# Tuning a minibinder against ribosome-binding factor A, swap by swap

The starting design was a helical minibinder of 92 residues, set against ribosome-binding factor A from Alphaproteobacteria.

Target sequence: MRVGELVRKELSDILTRGQLADPDLDGVIITVPEVRMTPDLRLASCLVMPLGGAHGERIVKALNRSAKYIRGQVSRRLTLKYMPDLRFVLDTRFDDDDRIGHLLHSPDVQRDIESDD

Starting design: SLKKKAEKLIRDVKKASYEEMRDILEKAVSKMSPKEILELIILVSELSGENKALKRLVKIAEKVLKNSKNGKEVKVKLFKILFIFLNIVQNQ

Predicted structure:
Amino acid sequence: MRVGELVRKELSDILTRGQLADPDLDGVIITVPEVRMTPDLRLASCLVMPLGGAHGERIVKALNRSAKYIRGQVSRRLTLKYMPDLRFVLDTRFDDDDRIGHLLHSPDVQRDIESDD
Amino acid sequence: SLKKKAEKLIRDVKKASYEEMRDILEKAVSKMSPKEILELIILVSELSGENKALKRLVKIAEKVLKNSKNGKEVKVKLFKILFIFLNIVQNQ
Repeated sequence: MRVGELVRKELSDILTRGQLADPDLDGVIITVPEVRMTPDLRLASCLVMPLGGAHGERIVKALNRSAKYIRGQVSRRLTLKYMPDLRFVLDTRFDDDDRIGHLLHSPDVQRDIESDD
Repeated sequence: SLKKKAEKLIRDVKKASYEEMRDILEKAVSKMSPKEILELIILVSELSGENKALKRLVKIAEKVLKNSKNGKEVKVKLFKILFIFLNIVQNQ
């Protein structure tokens, strides 16, 4: 099993359990659809997909603030010889898909999403 | 039947890549109403065993269907909820 997939699986479990202290992450359901490794295996780019509100970039910032702590949690579970550093990025692929993206950008959907004030 | 669709969905996602899961989801719900999608979410949750995150997602999905005035918005939200749901099911 590739290092990226090992990291993805453990990271998904950690983030789904909500064991992080950061208040910006409280109550947020976060999944990790994909982890992309650099060729030297020193960095794991973790694509995350949070559920709840228009807060994706805020949640990604909170995850990156906690990256060292989360790395420690993953490292204890995996026992890798060389534990990669973690970087979190927002997975926009689902929202950018033609079917979803078109729905989200249509006048009717745009009005609903932009919420009054 | 909807139960057969739920059982197939659970089987098919176990080793699915991101793109495969996307395709599985699209095929499963393409002709379903929002209410049918919610019923599917509930059945997959029941068949997947005890999971607090899945139970919470069911509650969120029920709220989305109950509170929304816009059928397009409801279907889009349920589609995303189901995708997140399947990511959790895959990792069990």

The binder's helix 5 lay across the target's T31, M49, L51, F94 and I100, ending near R8 and S12. Helix 2 met the target's P33 and its R93–R99 stretch, while helix 4 rested against the loop residues G27, I29 and L51.

All structures here were computed, and every verdict on binding came from evaluating those models, not from measurement. Each step was made on the current lead, the best design up to that point.

## Step 1: K80R

K80R, in helix 5, was predicted to be beneficial. Like lysine, arginine packed against the target's M49 and F94 and formed a salt bridge with D95. It also hydrogen-bonded to the backbone of P50 and L51, probably because its broad guanidinium group can serve several partners at once. The binder's L57 gained contact with L51 too. This variant became the current lead.

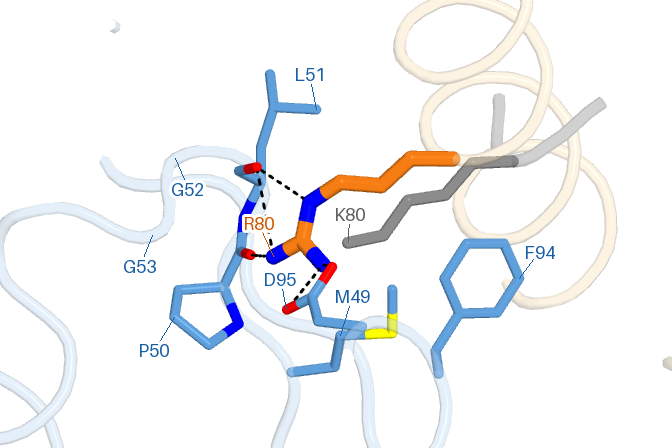
K80R, with the old side chain in gray, the new one in orange and target residues, including M49, P50, L51, F94 and D95, in blue. In every panel, a dashed line is a polar contact in that particular model; the text goes by what most predictions agree on, which may be fewer bonds.

## Step 2: L57F

L57F, in helix 4, was predicted to be strongly deleterious. Leucine had nestled against the target's I29 and L51, but the variant could not be placed reliably on the target. A rigid aromatic ring may have been too bulky there.

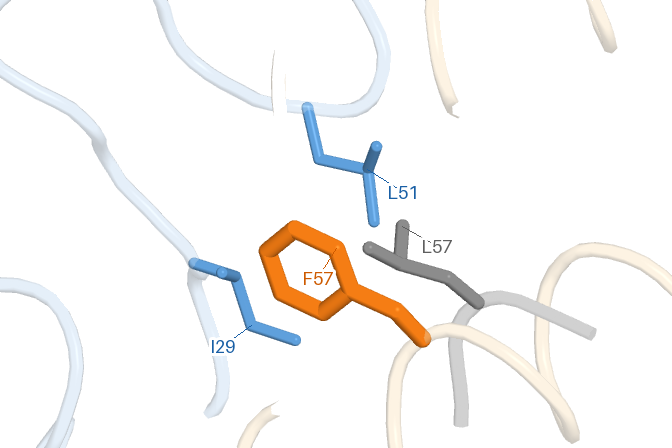
L57F beside the target's I29 and L51.

## Step 3: Y18Q and E73N

Together, Y18Q and E73N were predicted to be highly deleterious, leaving no trustworthy binding arrangement. The binder's Y18, in helix 2, had packed against the target's P33 and R93 and hydrogen-bonded to the F94 backbone. E73, in helix 5, had made no lasting contact. Losing the ring was the likelier cause, though the pair could not be separated.

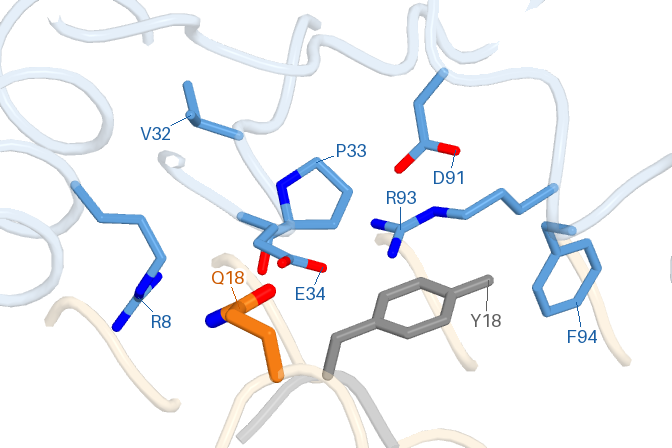
Y18Q laid onto the earlier design's pose, near the target's P33, R93 and F94.

## Step 4: P34H and N87S

The predicted effect of P34H with N87S was deleterious. Position 34, in helix 3, went from grazing the target's D108 to grazing D112. In helix 5, serine touched the target's T31 as asparagine had. These small differences did not explain the decline.

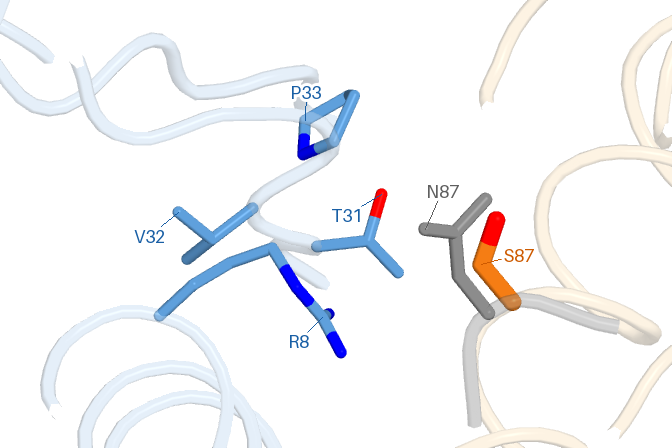
N87S near the target's T31 and P33.

## Step 5: K72E

K72E, in helix 5, was predicted to be neutral. Lysine had leaned on the target's L104, whereas glutamate only brushed it, so neither that contact nor the positive charge seemed important. The lead kept K72.

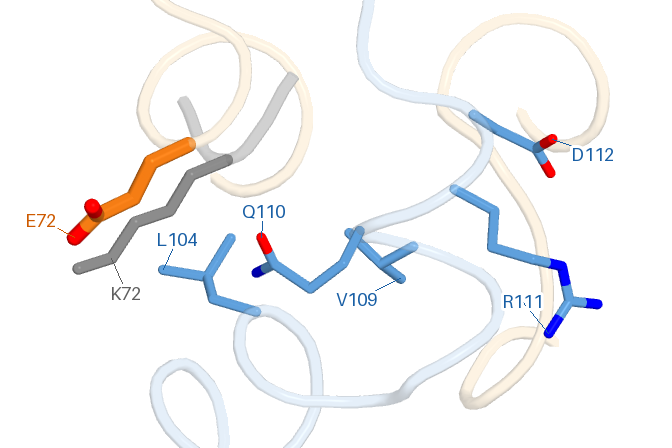
K72E near the target's L104 and V109.

## Step 6: Y18F and R56K

Pairing Y18F with R56K was deleterious in the prediction. Phenylalanine still packed against the target's P33 and R93 but, lacking a hydroxyl, lost the hydrogen bond to F94. In helix 4, lysine preserved arginine's bond to the target's G27 backbone and its contact with I29. The missing hydroxyl was a plausible but unisolated cause.

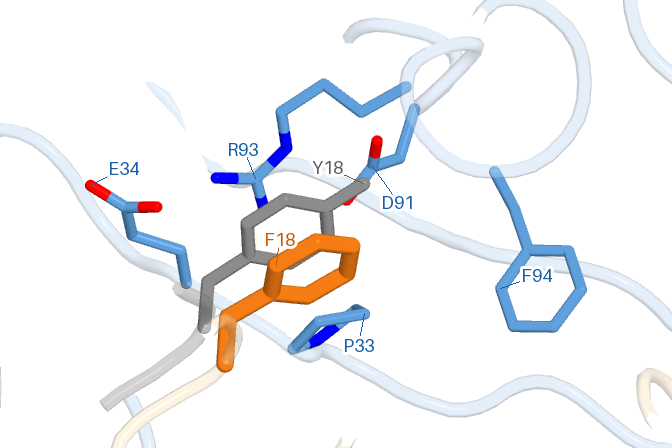
Y18F beside the target's P33, R93 and F94.

## Step 7: N91G

N91G, at the end of helix 5, came out as neutral in the prediction. Asparagine had hydrogen-bonded to the target's R8 and S12, while glycine merely skimmed K9, S12 and D13. Such bonds may gain little at an edge where water competes for them. The lead was unchanged.

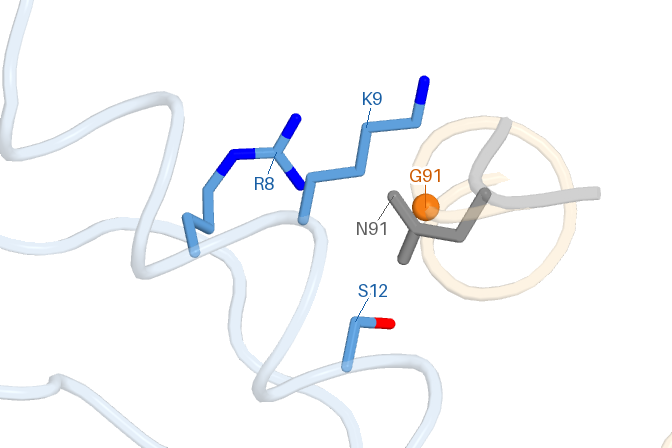
N91G near the target's R8, K9 and S12.

## Step 8: F83Y

F83Y, in helix 5, was predicted to be deleterious. Both rings packed against the target's M49 and F94, so the contacts offered no clear reason. The added hydroxyl may have been costly to bury in this nonpolar patch without a partner.

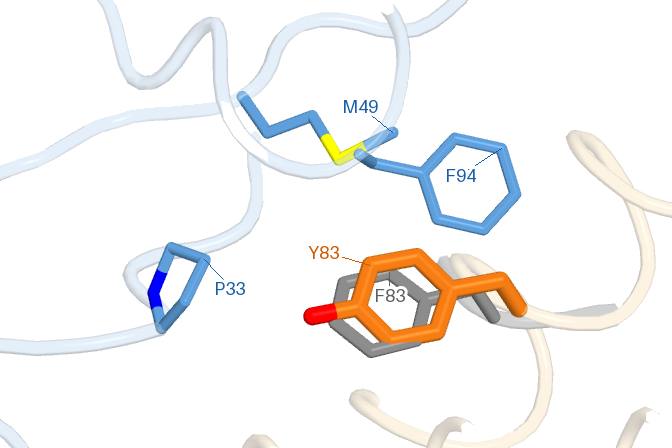
F83Y with the target's P33, M49 and F94.

## Step 9: I81V and I84L

For I81V with I84L, both in helix 5, the prediction was severely deleterious. I81 had only just reached the target's L51, while I84 had packed against T31, M49 and L51. Although both swaps were chemically conservative, the variant found no dependable position on the target.

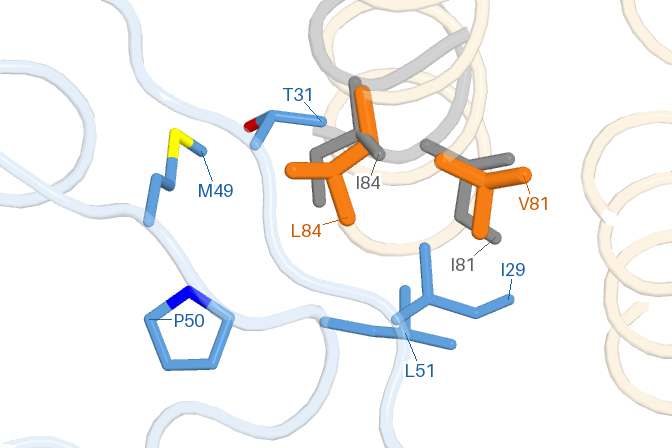
I84L and I81V near the target's T31, M49 and L51.

## Step 10: I84L

On its own, I84L was predicted to be deleterious. Leucine met the same target residues, T31, M49 and L51, so its different branching perhaps fitted them less well. The loss was smaller than in step 9, suggesting that I81V had added to the damage there.

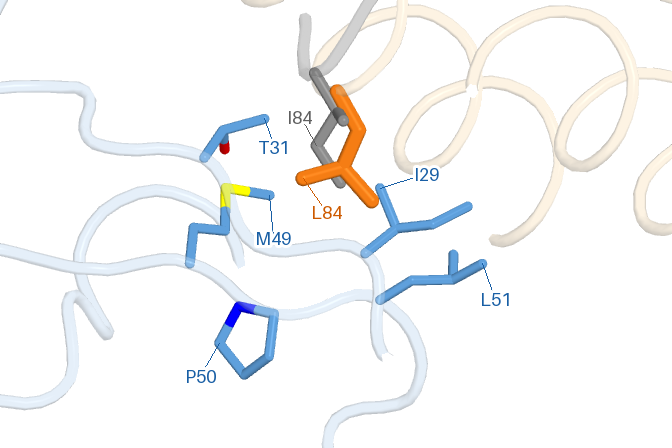
I84L against the target's T31, M49 and L51.

## Step 11: K55D and I84M

The combination of K55D and I84M was predicted to be beneficial. Position 55, in helix 4, had no stable target contact before or after. Methionine kept the packing against the target's T31, M49 and L51, and its flexible, unbranched chain may have fitted where leucine did not. Elsewhere, the binder's N87 gained contact with P33, and its L57 lost L51. Neither swap could be credited alone, and both entered the current lead.

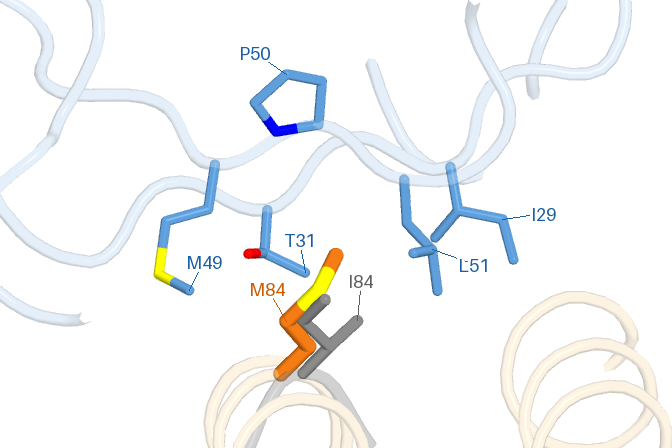
I84M among the target's T31, M49, P50 and L51.

## Step 12: L57N

A large deleterious effect was predicted for L57N. Leucine had packed against the target's I29, but the polar asparagine hardly reached I29 or L51, and the binder's I88 lost its contact with T16. Taken with step 2, this suggested that the site needed both leucine's size and its hydrophobicity.

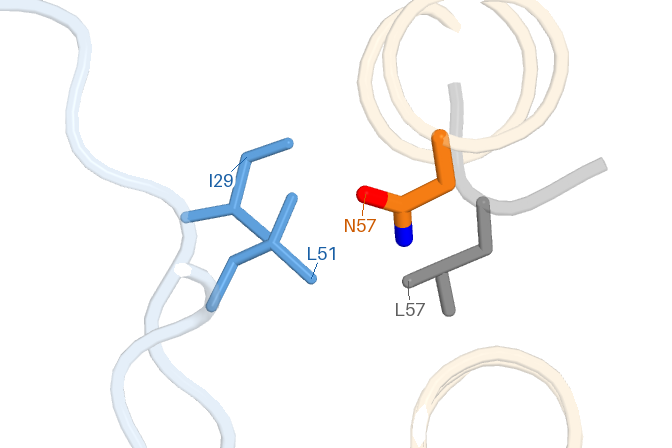
L57N beside the target's I29 and L51.

## Step 13: N91L

N91L was predicted to be beneficial. Asparagine had touched the target's K9 and hydrogen-bonded to R8 and S12. Leucine gave up those bonds and packed against R8 and K9, whose long carbon stems can offer a nonpolar surface despite their charged tips. The binder's A53 also gained contact with T16. Since glycine had been neutral, the benefit probably came from added packing. L91 joined the current lead.

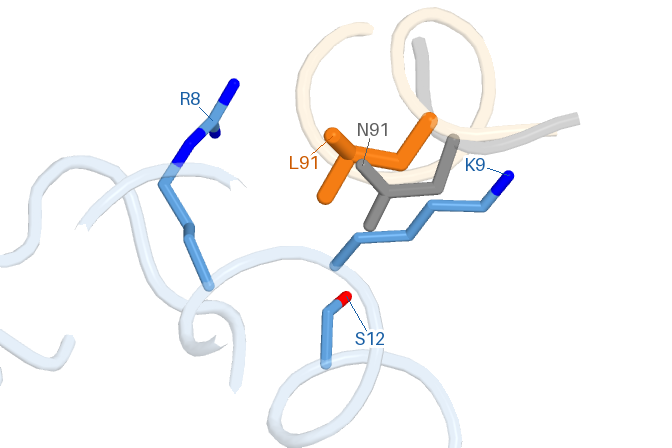
N91L alongside the target's R8, K9 and S12.

## Step 14: R22L

R22L, in helix 2, had a neutral predicted effect. Arginine had bonded to the target's F94 backbone and formed a salt bridge with D97, but sat near the like-charged R99. Leucine instead packed against F94 and R99, while the binder's E19 and E26 gained hydrogen bonds with R99 and H102, respectively. Gains and losses apparently cancelled, and R22 stayed.

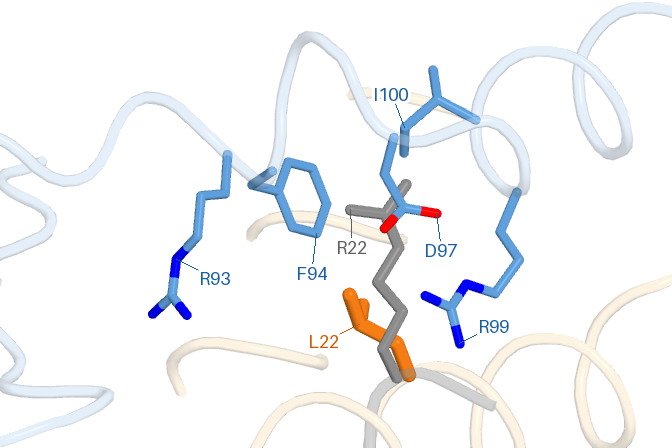
R22L near the target's F94, D97 and R99.

## Step 15: K31N

K31N, in a binder loop, was predicted to be deleterious. Both side chains made only glancing contact with the target's D108, which left the result unexplained, although a longer-range attraction to that aspartate may have been lost.

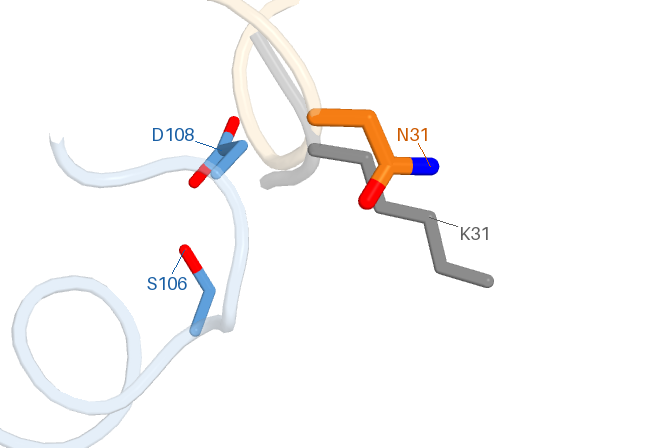
K31N near the target's S106 and D108.

## Step 16: K66N

The prediction for K66N, in helix 4, was neutral. Neither residue engaged the target consistently. A salt bridge appeared between the binder's E26 and the target's R99 without a net gain, and the swap was not kept.

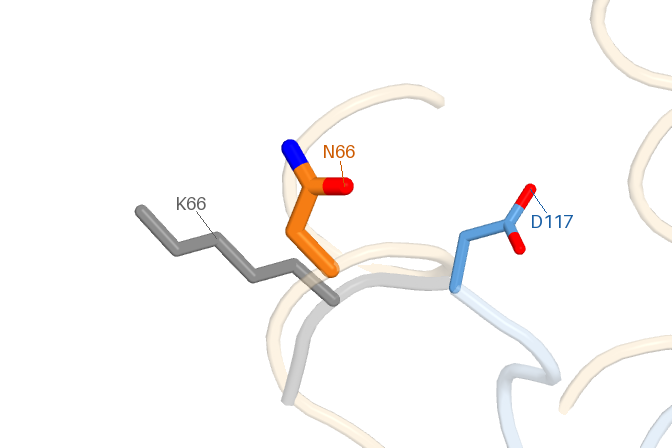
K66N with the target's D117.

## Step 17: S68D

S68D was predicted to be neutral. This binder loop position stayed clear of the target, so the new charge presumably had little to act on. The lead kept serine.

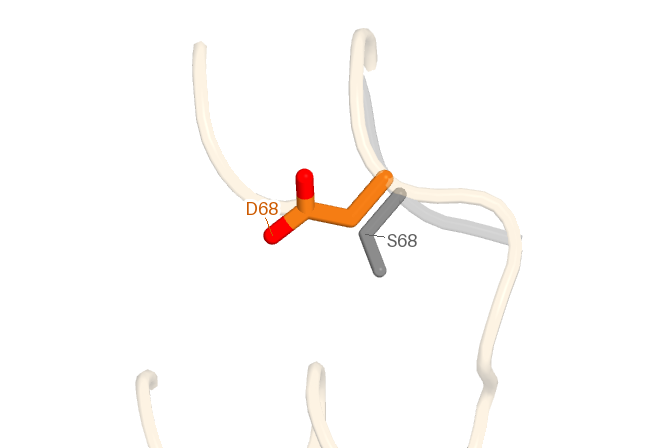
S68D, with no target residue close enough to be drawn.

## Step 18: E39K and N87I

E39K and N87I were jointly predicted to be neutral. Position 39, in helix 3, made no persistent target contact with either charge. Isoleucine at 87 kept asparagine's contact with the target's P33 and added T31, yet the pair brought no advantage and was not carried forward.

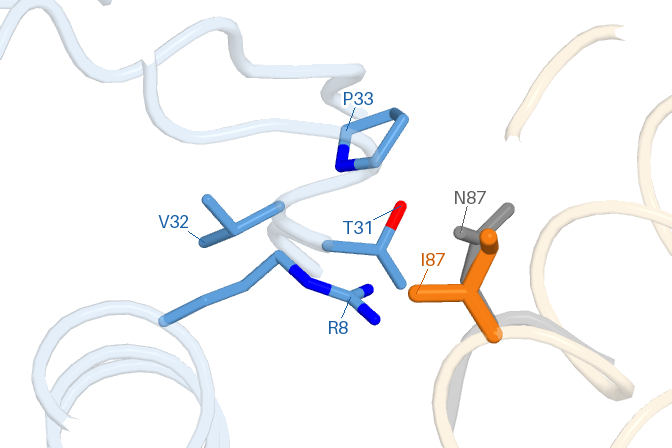
N87I near the target's T31 and P33.

## The resulting design and what the target wants

The best design was the lead from step 13, carrying K55D, K80R, I84M and N91L. It was predicted to bind far better than the start, with a confidently modelled interface.

Final design: SLKKKAEKLIRDVKKASYEEMRDILEKAVSKMSPKEILELIILVSELSGENKALDRLVKIAEKVLKNSKNGKEVKVKLFRILFMFLNIVQLQ

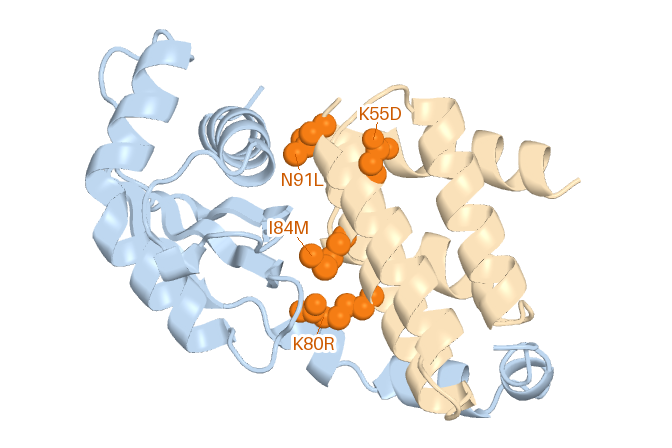
The final complex, with the target in pale blue, the binder in pale orange and side chains that differ from the start as orange spheres.

The predictions favored a closely fitted hydrophobic face over the target's I29, T31, M49, L51 and F94. On the binder, that meant leucine at 57, phenylalanine at 83 and methionine at 84, the last tested only alongside K55D. Around this face, they favored arginine at 80 to reach both D95 and the P50 backbone, and leucine at 91 against R8 and K9. Tyrosine at 18, with its ring on P33 and its bond to F94, appeared worth keeping, although it was only changed in pairs.

They disfavored an aromatic or small polar residue at binder position 57, a hydroxyl on ring 83, leucine at 84, asparagine at 31 and probably valine at 81. The swaps tried at 22, 66, 68 and 72 made little difference. Overall, predicted binding depended more on side-chain fit in the hydrophobic center than on extra polar contacts at the rim.